Supplementary note: sequential mutation of a two-helix minibinder against a DUF1904 domain-containing protein

The most distinctive residue of this site was an arginine on an exposed loop of the target, directly after an aspartate, so that opposite charges sat side by side. Around it lay a hydrophobic helical face and a polar, partly acidic tail. The target was a bacterial DUF1904 domain-containing protein, and the binder was an 81-residue minibinder that met it with two helices. Every structure and every binding outcome below came from computation, not from experiment, so whether any of these designs binds is unknown.

Target sequence: MHCFSGIVWAFQISPSGVFMPHLRFRAVEFDTVKVLSTALVDDLQPLMACPREDITLEHIPASFIFDGEVSDAYPFVEVLWFDRGQVIQDQVANIITLAIRSALQDNEQDVAVIFSSLTPSAYYDNGEHY

Starting binder sequence: NRRMERWLEYLEEAKEQALRIVQEDMQELEQELAAGRDDEESRQRIAELIERIIIFMELYVVLQAEIEELEAAMAERRRRQ

Structure prediction before any mutation:
């Protein structure tokens, strides 16, 4: 599946103040997440159908443990979002995978992507939920 | 609820943009087919356009469903007030 690079999503609506979707990156170096925060967000925005400012990234330092030892890990990305169905989910996962592989210059890099669907009434912003 | 109303406006605009992408890609697909090139570059572009059209049509459907859910939630809140 090809990335949708070059698509310009021209929204005229003011940002809603909802910071979703939120991406959590484990086993990805901090500087790599910084690089992803531009190009990956641009690629995701049309499918997320949200203002660019609502797509947020978090670098999570983590130690992976295997058989009593600290292990080399592979990128593990958690997407917190309001579900868009399987078709859109598949595309988002592919875009994230390809972006990480490109940033690491390794087109065979293992990448895990998981999705955590949010219930609107469970998401509070400034004390209020949907 | 002003937050729900803003979210509804946002979903509507996003839905309209998804449709616009589909319409633009359909127009480009028509032009590529009319050009009638018989080479790998043209075949690859046609496949890419078809795939994009399918994806953004699905996004349109998903956004419409979200709009309907939000409208129902807004109506329910008004009944409970």
């Amino acid at each position: 599946m090809h990335c949708f690079s070059g698509i310009v999503w021209a929204f005229q609506i003011s940002p809603s103040g909802v910071f979703m979707p939120h991406l959590r990156f484990r086993a990805v170096e901090f500087d790599t997440v910084k690089v992803l925060s531009t190009a990956l967000v641009d690629d995701l925005q049309p499918l997320m159908a949200c203002p660019r400012e609502d797509i947020t990234l978090e670098h999570i330092p983590a130690s992976f443990i295997f058989d009593g030892e600290v292990s080399d890990a592979y990128p593990f990305v958690e997407v917190l979002w309001f579900d868009r169905g399987q078709v859109i989910q598949d595309q988002v996962a592919n875009i994230i995978t390809l972006a990480i592989r490109s940033a690491l210059q390794d087109n065979e890099q293992d990448v895990a992507v998981i999705f955590s669907s949010l219930t609107p009434s469970a998401y509070y912003d400034n004390g209020e939920h949907y | 609820n002003r937050r729900m109303e803003r979210w509804l406006e946002y979903l509507e605009e996003a839905k309209e943009q998804a449709l616009r992408i589909v319409q633009e890609d359909m127009q480009e697909l028509e032009q590529e087919l009319a050009a009638g090139r018989d080479d790998e570059e043209s075949r690859q572009r046609i496949a890419e356009l078809i795939e994009r059209i399918i994806i953004f049509m699905e996004l349109y459907v998903v956004l419409q469903a979200e709009i309907e859910e939000l409208e129902a939630a807004m109506a329910e809140r008004r009944r409970r007030q």

The arginine was target Arg84. In the starting model, binder Glu66 formed a salt bridge with it and binder Val62 packed against it. Binder Phe56 and Leu59 covered target Leu47, and binder Arg3 paired with target Asp125. Each trial below was compared with the template, meaning the best design up to that point.

Trial 1 combined A14M, on helix 1, with E51D, on helix 2. The pair was predicted to be deleterious, and the template was kept. Ala14 had packed on target Ala49, while Glu51 only brushed target Gln91. The variant gave no reliable placement on the target, so its new contacts could not be read. Methionine is much larger than alanine and may have been too bulky there, though E51D could have contributed.

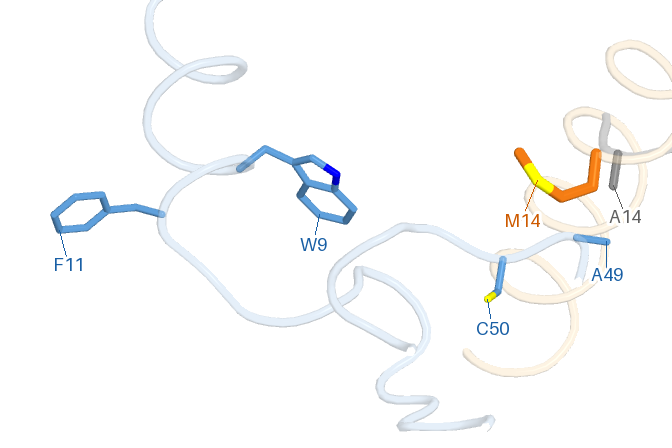
A14M on the binder, with target Trp9, Phe11, Ala49 and Cys50; the old side chain is gray, the new one orange and the target blue. Dashes in these pictures mark polar contacts in a single prediction; the text goes by what most predictions agree on, which may be fewer bonds.

Trial 2 introduced Y10I on helix 1 and L59F on helix 2. Computed binding went down, and neither mutation was carried forward. Tyr10 had packed on target Phe11, Ala49, Cys50 and Pro51 and had hydrogen-bonded to the backbone of Cys50; Leu59 had packed on target Leu47 and Ile88. The model again lost a dependable pose. Isoleucine cannot hydrogen-bond through its side chain, which may have mattered, but the two mutations were not separated.

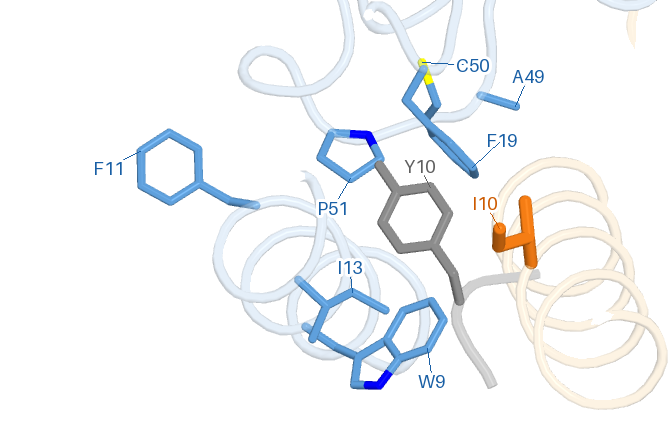
Y10I on the binder, with target Trp9, Phe11, Ile13, Phe19, Ala49, Cys50 and Pro51.

Trial 3 joined A14G on helix 1 to R52F and E58Y on helix 2. The set was predicted to be neutral, and the template stayed as it was. Gly14 kept only a light touch on target Ala49, and Phe52, where arginine had made no steady contact, grazed Gln91. Tyr58 packed on target Val87 and Ile88, whereas Glu58 had reached only Val87. The pose shifted, and binder Trp7 gained packing on target Phe19. The weaker contact at position 14 may have offset these gains.

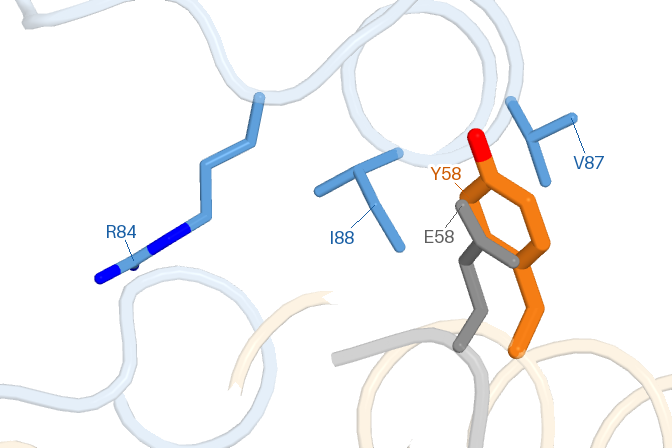
E58Y on the binder, with target Arg84, Val87 and Ile88.

Trial 4 changed three helix 1 positions: E9K, E13Q and A18F. It was predicted to be strongly deleterious, and the template was retained. None of the three original residues had held a steady contact with the target, and the variant produced no trustworthy pose. The contacts therefore do not explain the size of the loss.

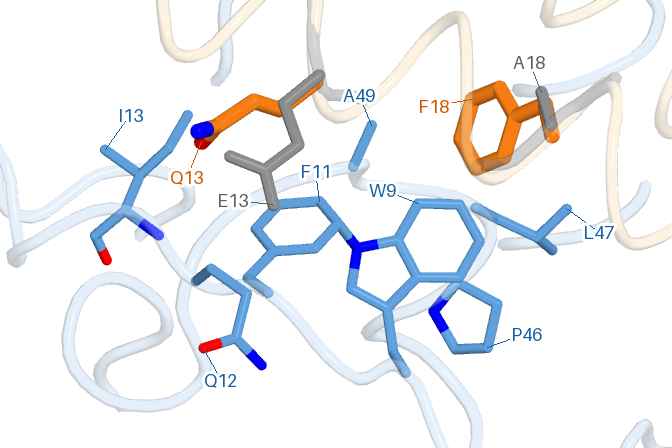
E13Q and A18F, with the variant laid onto the earlier design's pose, near target Trp9, Phe11, Gln12, Ile13, Pro46, Leu47 and Ala49.

Trial 5 paired Y10Q on helix 1 with E58Y on helix 2. The pair was predicted to be beneficial and became the new template. Gln10 kept packing on target Pro51 but gave up the other contacts of Tyr10, including its hydrogen bond. Tyr58 again covered target Val87 and Ile88, where an uncharged aromatic ring probably suited the hydrophobic surface better than glutamate. In the shifted pose, binder Trp7 packed on target Phe19, and binder Gln17 hydrogen-bonded to target Gln45 and packed on Pro46, while the salt bridge from binder Arg3 to target Asp125 was lost. The share of each mutation remained unresolved.

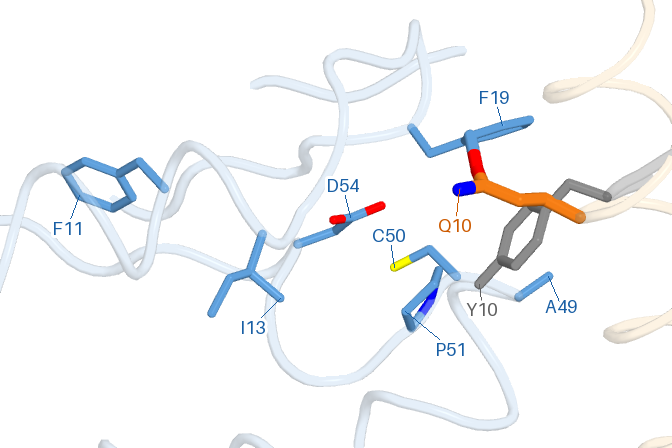
Y10Q on the binder, with target Phe11, Ile13, Phe19, Ala49, Cys50, Pro51 and Asp54.

Trial 6 tested M4I near the start of helix 1 and E66D on helix 2. Computed binding went down, so the template did not change. Position 4 had no steady target contact before or after. Asp66 preserved the salt bridge with target Arg84 but lost the packing that Glu66 had made on it, and the pose shifted. The shorter aspartate side chain probably covered less of the arginine.

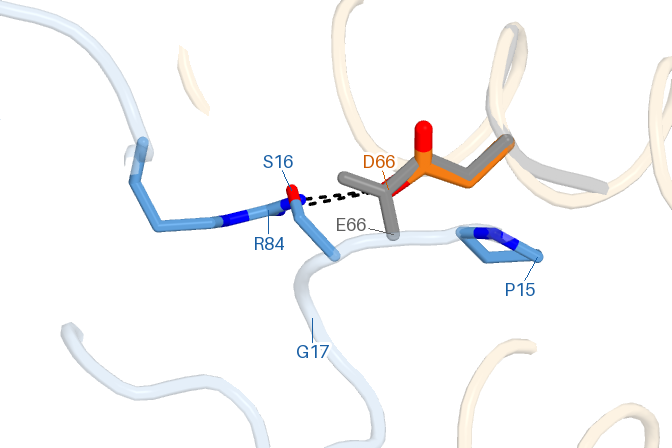
E66D, with the old binder laid onto the new pose, near target Pro15, Ser16, Gly17 and Arg84.

Trial 7 brought together E12Q on helix 1 and E51R and E66Q on helix 2. Computed binding went up, and all three mutations entered the template. Position 12 made no steady contact in either form. Arg51 hydrogen-bonded to target Gln91, which Glu51 had barely met. Gln66 exchanged the salt bridge for hydrogen bonds to target Arg84 and to the backbone of target Asp83; an uncharged side chain may sit more easily beside that aspartate. Elsewhere, binder Arg3 regained its salt bridge with target Asp125, and Trp7 packed on target Phe82 and Tyr130. The gain belongs to the set.

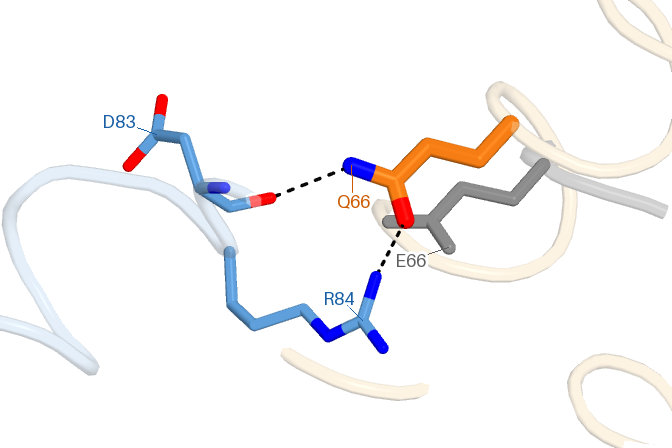
E66Q on the binder, with target Asp83 and Arg84.

Trial 8 combined L11I on helix 1 with Y58F and L59R on helix 2. The combination was predicted to be strongly deleterious and was dropped. Leu11 had only skimmed target Arg84. Tyr58 had packed on target Gly85, Val87 and Ile88 and hydrogen-bonded to the backbone of Gln86, while Leu59 had packed on Leu47, Ala49, Arg84 and Ile88. No reliable pose emerged. L59R placed a positive charge in a largely hydrophobic patch next to target Arg84, a likely but unisolated source of the loss.

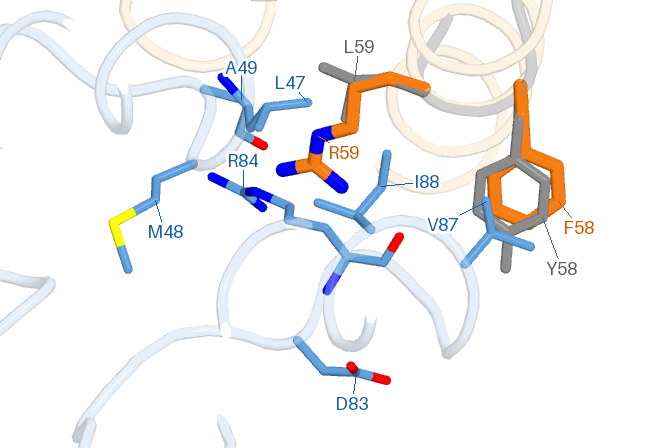
Y58F and L59R, with the variant laid onto the earlier design's pose, near target Leu47, Met48, Ala49, Asp83, Arg84, Val87 and Ile88.

Trial 9 carried R3M on helix 1 and I55Y on helix 2. A large drop in computed binding followed, and the template was left alone. Arg3 had formed salt bridges with target Asp125 and Glu128 and packed on Glu128 and Tyr130; Ile55 had packed on target Gln91. The variant could not be placed with confidence. Methionine can neither pair with acids nor hydrogen-bond well, which may account for part of the loss.

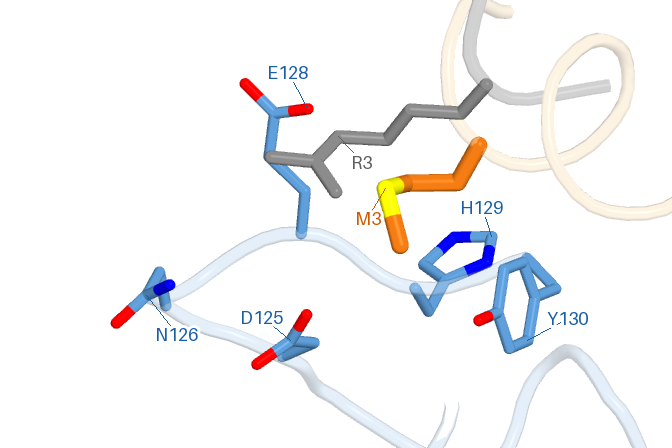
R3M on the binder, with target Asp125, Asn126, Glu128, His129 and Tyr130.

Trial 10 contained W7Y and Q17L on helix 1 and Q66Y on helix 2. Together they were predicted to be strongly deleterious, and none was kept. Tyr7 stayed on target Tyr130 but left Phe82 for Phe19 and Pro120. Leu17 traded the hydrogen bond to target Gln45 for packing on Phe11 and Ala49. Tyr66 contacted target Asp83 through packing and a hydrogen bond but lost Arg84. The pose shifted: binder Arg3 packed on target His129, Gln10 left Pro51, and Leu59 left Leu47 and Ala49. With so much moving at once, no single cause could be assigned.

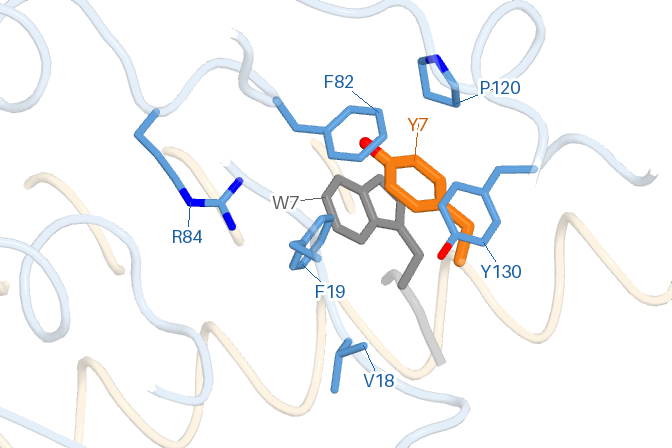
W7Y on the binder, with target Val18, Phe19, Phe82, Arg84, Pro120 and Tyr130.

Trial 11 tried two helix 2 mutations, F56I and V62A. Computed binding went down sharply, and the template held. Phe56 had packed on target Pro46 and Leu47; Ile56 touched Trp9 instead. Ala62 still packed on target Arg84. In the shifted pose, binder Trp7 reached target Pro120 and Glu13 hydrogen-bonded to Ser14, but Gln17 lost Gln45, and Tyr58 lost both Gly85 and its bond to the Gln86 backbone. Isoleucine probably filled the Pro46 and Leu47 surface less well than the larger phenylalanine.

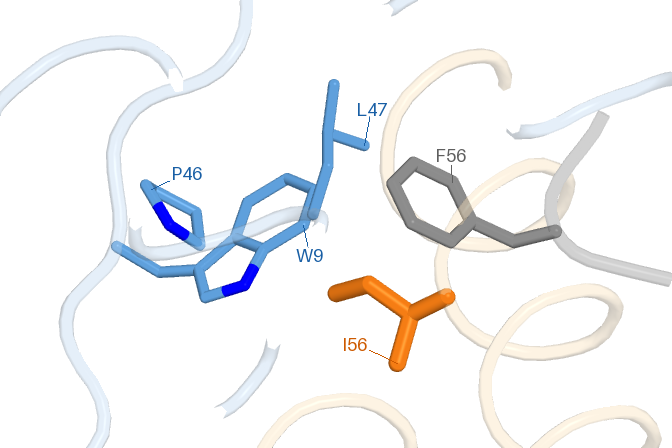
F56I on the binder, with target Trp9, Pro46 and Leu47.

Trial 12 put W7M on helix 1 together with L59F on helix 2. The pair was predicted to be strongly deleterious and went no further. Trp7 had packed on target Phe82 and Tyr130, and Leu59 on Leu47, Ala49, Arg84 and Ile88. No dependable pose was found for the variant. Methionine lacks the aromatic ring that had faced two aromatic target residues, but L59F might equally have been responsible.

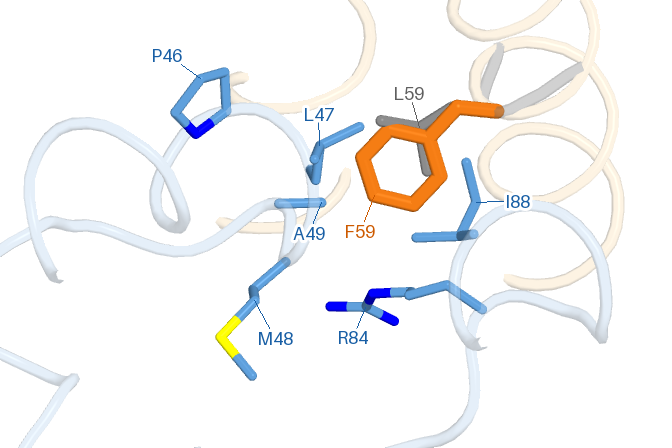
L59F, with the variant laid onto the earlier design's pose, near target Pro46, Leu47, Met48, Ala49, Arg84 and Ile88.

Trial 13 placed two lysines on helix 1, R3K and L11K. The prediction was strongly deleterious, and the template remained. The binder settled in a different pose, in which neither lysine held a steady target contact and the salt bridges of Arg3 to target Asp125 and Glu128 were gone. Lysine keeps the positive charge of arginine, so charge at position 3 was evidently not enough in this pairing. Lys11 may also have been repelled by nearby target Arg84.

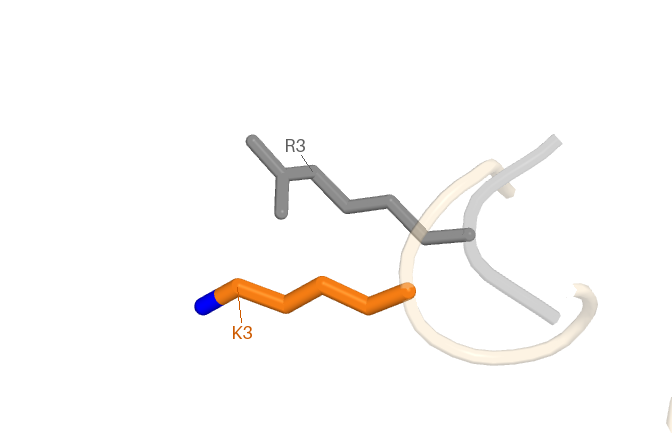
R3K, with the old binder laid onto the new pose; no target residue lies close enough to be drawn.

Trial 14 coupled R3N with W7Y, both on helix 1. This pair was predicted to be beneficial and became the template. Asn3 replaced the salt bridges with hydrogen bonds to the backbone of target Asp125 and Glu128, and still packed on Tyr130. Tyr7 kept the packing of Trp7 on target Phe82 and Tyr130 and added a hydrogen bond to Arg84. Binder Asn1 also hydrogen-bonded to the backbone of target His129. Tyrosine probably suited this spot by offering both a ring and a hydroxyl, although the mutations were not tested apart.

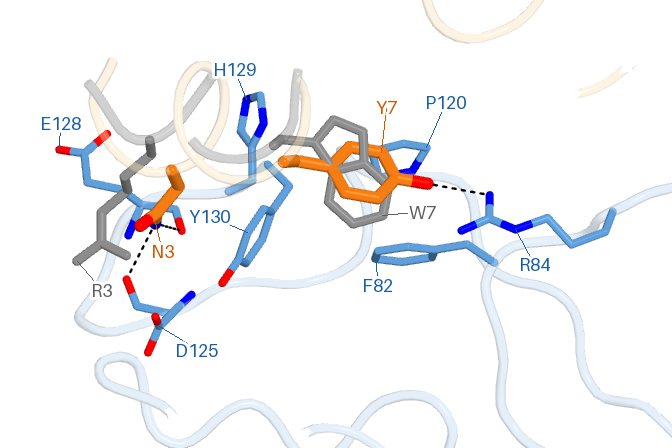
R3N and W7Y on the binder, with target Phe82, Arg84, Pro120, Asp125, Glu128, His129 and Tyr130.

Trial 15 tested L11Q on helix 1 alongside Y58A on helix 2. It was predicted to be deleterious, and the template was unchanged. Gln11 gained a hydrogen bond to target Arg84, but binder Tyr7 lost its own. Ala58 packed only on target Val87, giving up Gly85, Ile88 and the hydrogen bond to the Gln86 backbone. The small alanine side chain probably left much of this surface uncovered.

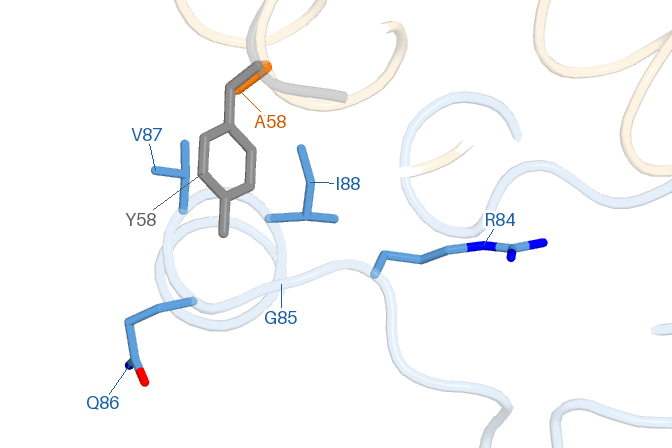
Y58A on the binder, with target Arg84, Gly85, Gln86, Val87 and Ile88.

Trial 16 paired Q10F on helix 1 with R77A on helix 2. Computed binding went down, and the pair was set aside. Phe10 packed on target Ser16, Cys50 and Pro51 but lost the hydrogen bond that Gln10 had made to Asp54. Arg77 had made only slight contact with target Glu128 and His129, and Ala77 made none. Binder Gln17 also lost target Gln45, and Leu63 lost Ala49. Phenylalanine's inability to hydrogen-bond may have outweighed its added packing.

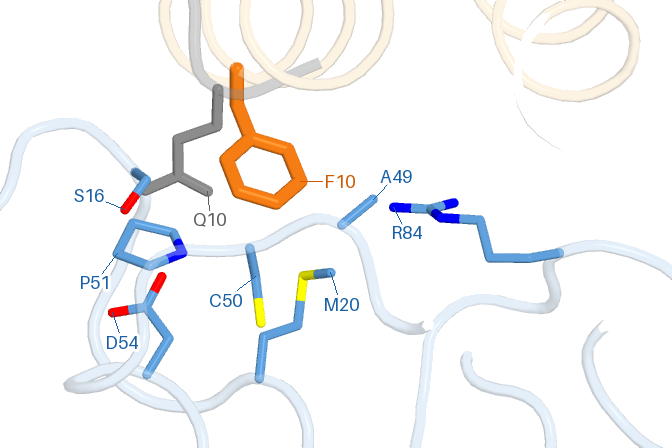
Q10F on the binder, with target Ser16, Met20, Ala49, Cys50, Pro51, Asp54 and Arg84.

Trial 17 changed two helix 2 residues, L63F and Q66N. The result was predicted to be strongly deleterious, and the template stood. Phe63 kept target Ala49 and gained Phe19 but lost Arg84. Asn66 only grazed target Asp83, without the hydrogen bonds of Gln66, perhaps because its side chain is shorter. The pose shifted: binder Tyr7 moved to target Val18 and Phe19 and lost its bond to Arg84, Gln10 exchanged Pro51 for Val18, and Ala14 left Ala49.

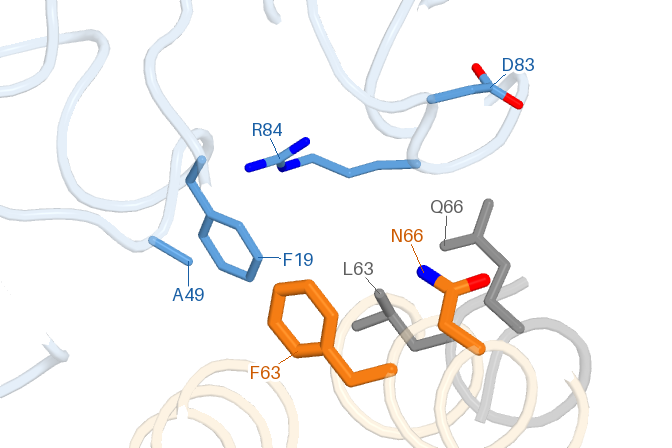
L63F and Q66N on the binder, with target Phe19, Ala49, Asp83 and Arg84.

Trial 18 examined M4Q on helix 1 and I50R on helix 2. The pair was predicted to be neutral and was not adopted. Gln4 packed on target Tyr130 just as Met4 had, and position 50 had no steady target contact with either residue. The nearly unchanged contacts agreed with the unchanged prediction.

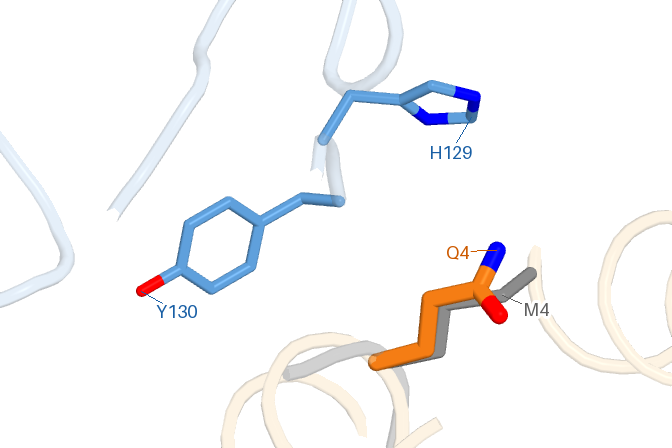
M4Q on the binder, with target His129 and Tyr130.

The best design overall was therefore the one formed in trial 14. It carried R3N, W7Y, Y10Q, E12Q, E51R, E58Y and E66Q, and its computed binding was far better than that of the starting design, with a confidently modelled interface.

Final binder sequence: NRNMERYLEQLQEAKEQALRIVQEDMQELEQELAAGRDDEESRQRIAELIRRIIIFMYLYVVLQAQIEELEAAMAERRRRQ

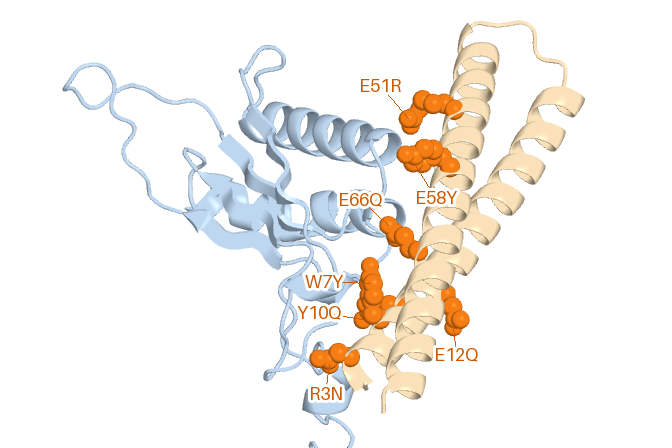
The whole final complex, with the target pale blue, the binder pale orange and the side chains that differ from the start shown as orange spheres.

Taken together, the predictions favored a binder that met target Arg84 and its neighbors with uncharged polar groups and covered the helical face with well-fitted hydrophobic ones. At position 66, glutamine was favored over the aspartate, tyrosine and asparagine variants, each tested in company. Position 58 favored tyrosine, which combined packing on target Val87 and Ile88 with a hydrogen bond to the Gln86 backbone. Leucine at 59 and phenylalanine at 56 appeared to anchor the surface around target Leu47; every set that replaced either one lost computed binding. Position 14 favored a small residue against target Ala49. On helix 1, glutamine suited position 10 near target Pro51 and Asp54, while asparagine at 3 and tyrosine at 7 were favored as a pair facing the target's tail and Arg84. The predictions advised against added positive charge near Arg84, against enlarging or charging Leu59, and against shortening the side chain at 66. Because nearly all of these mutations were tested in combination, the lessons for single positions remain tentative.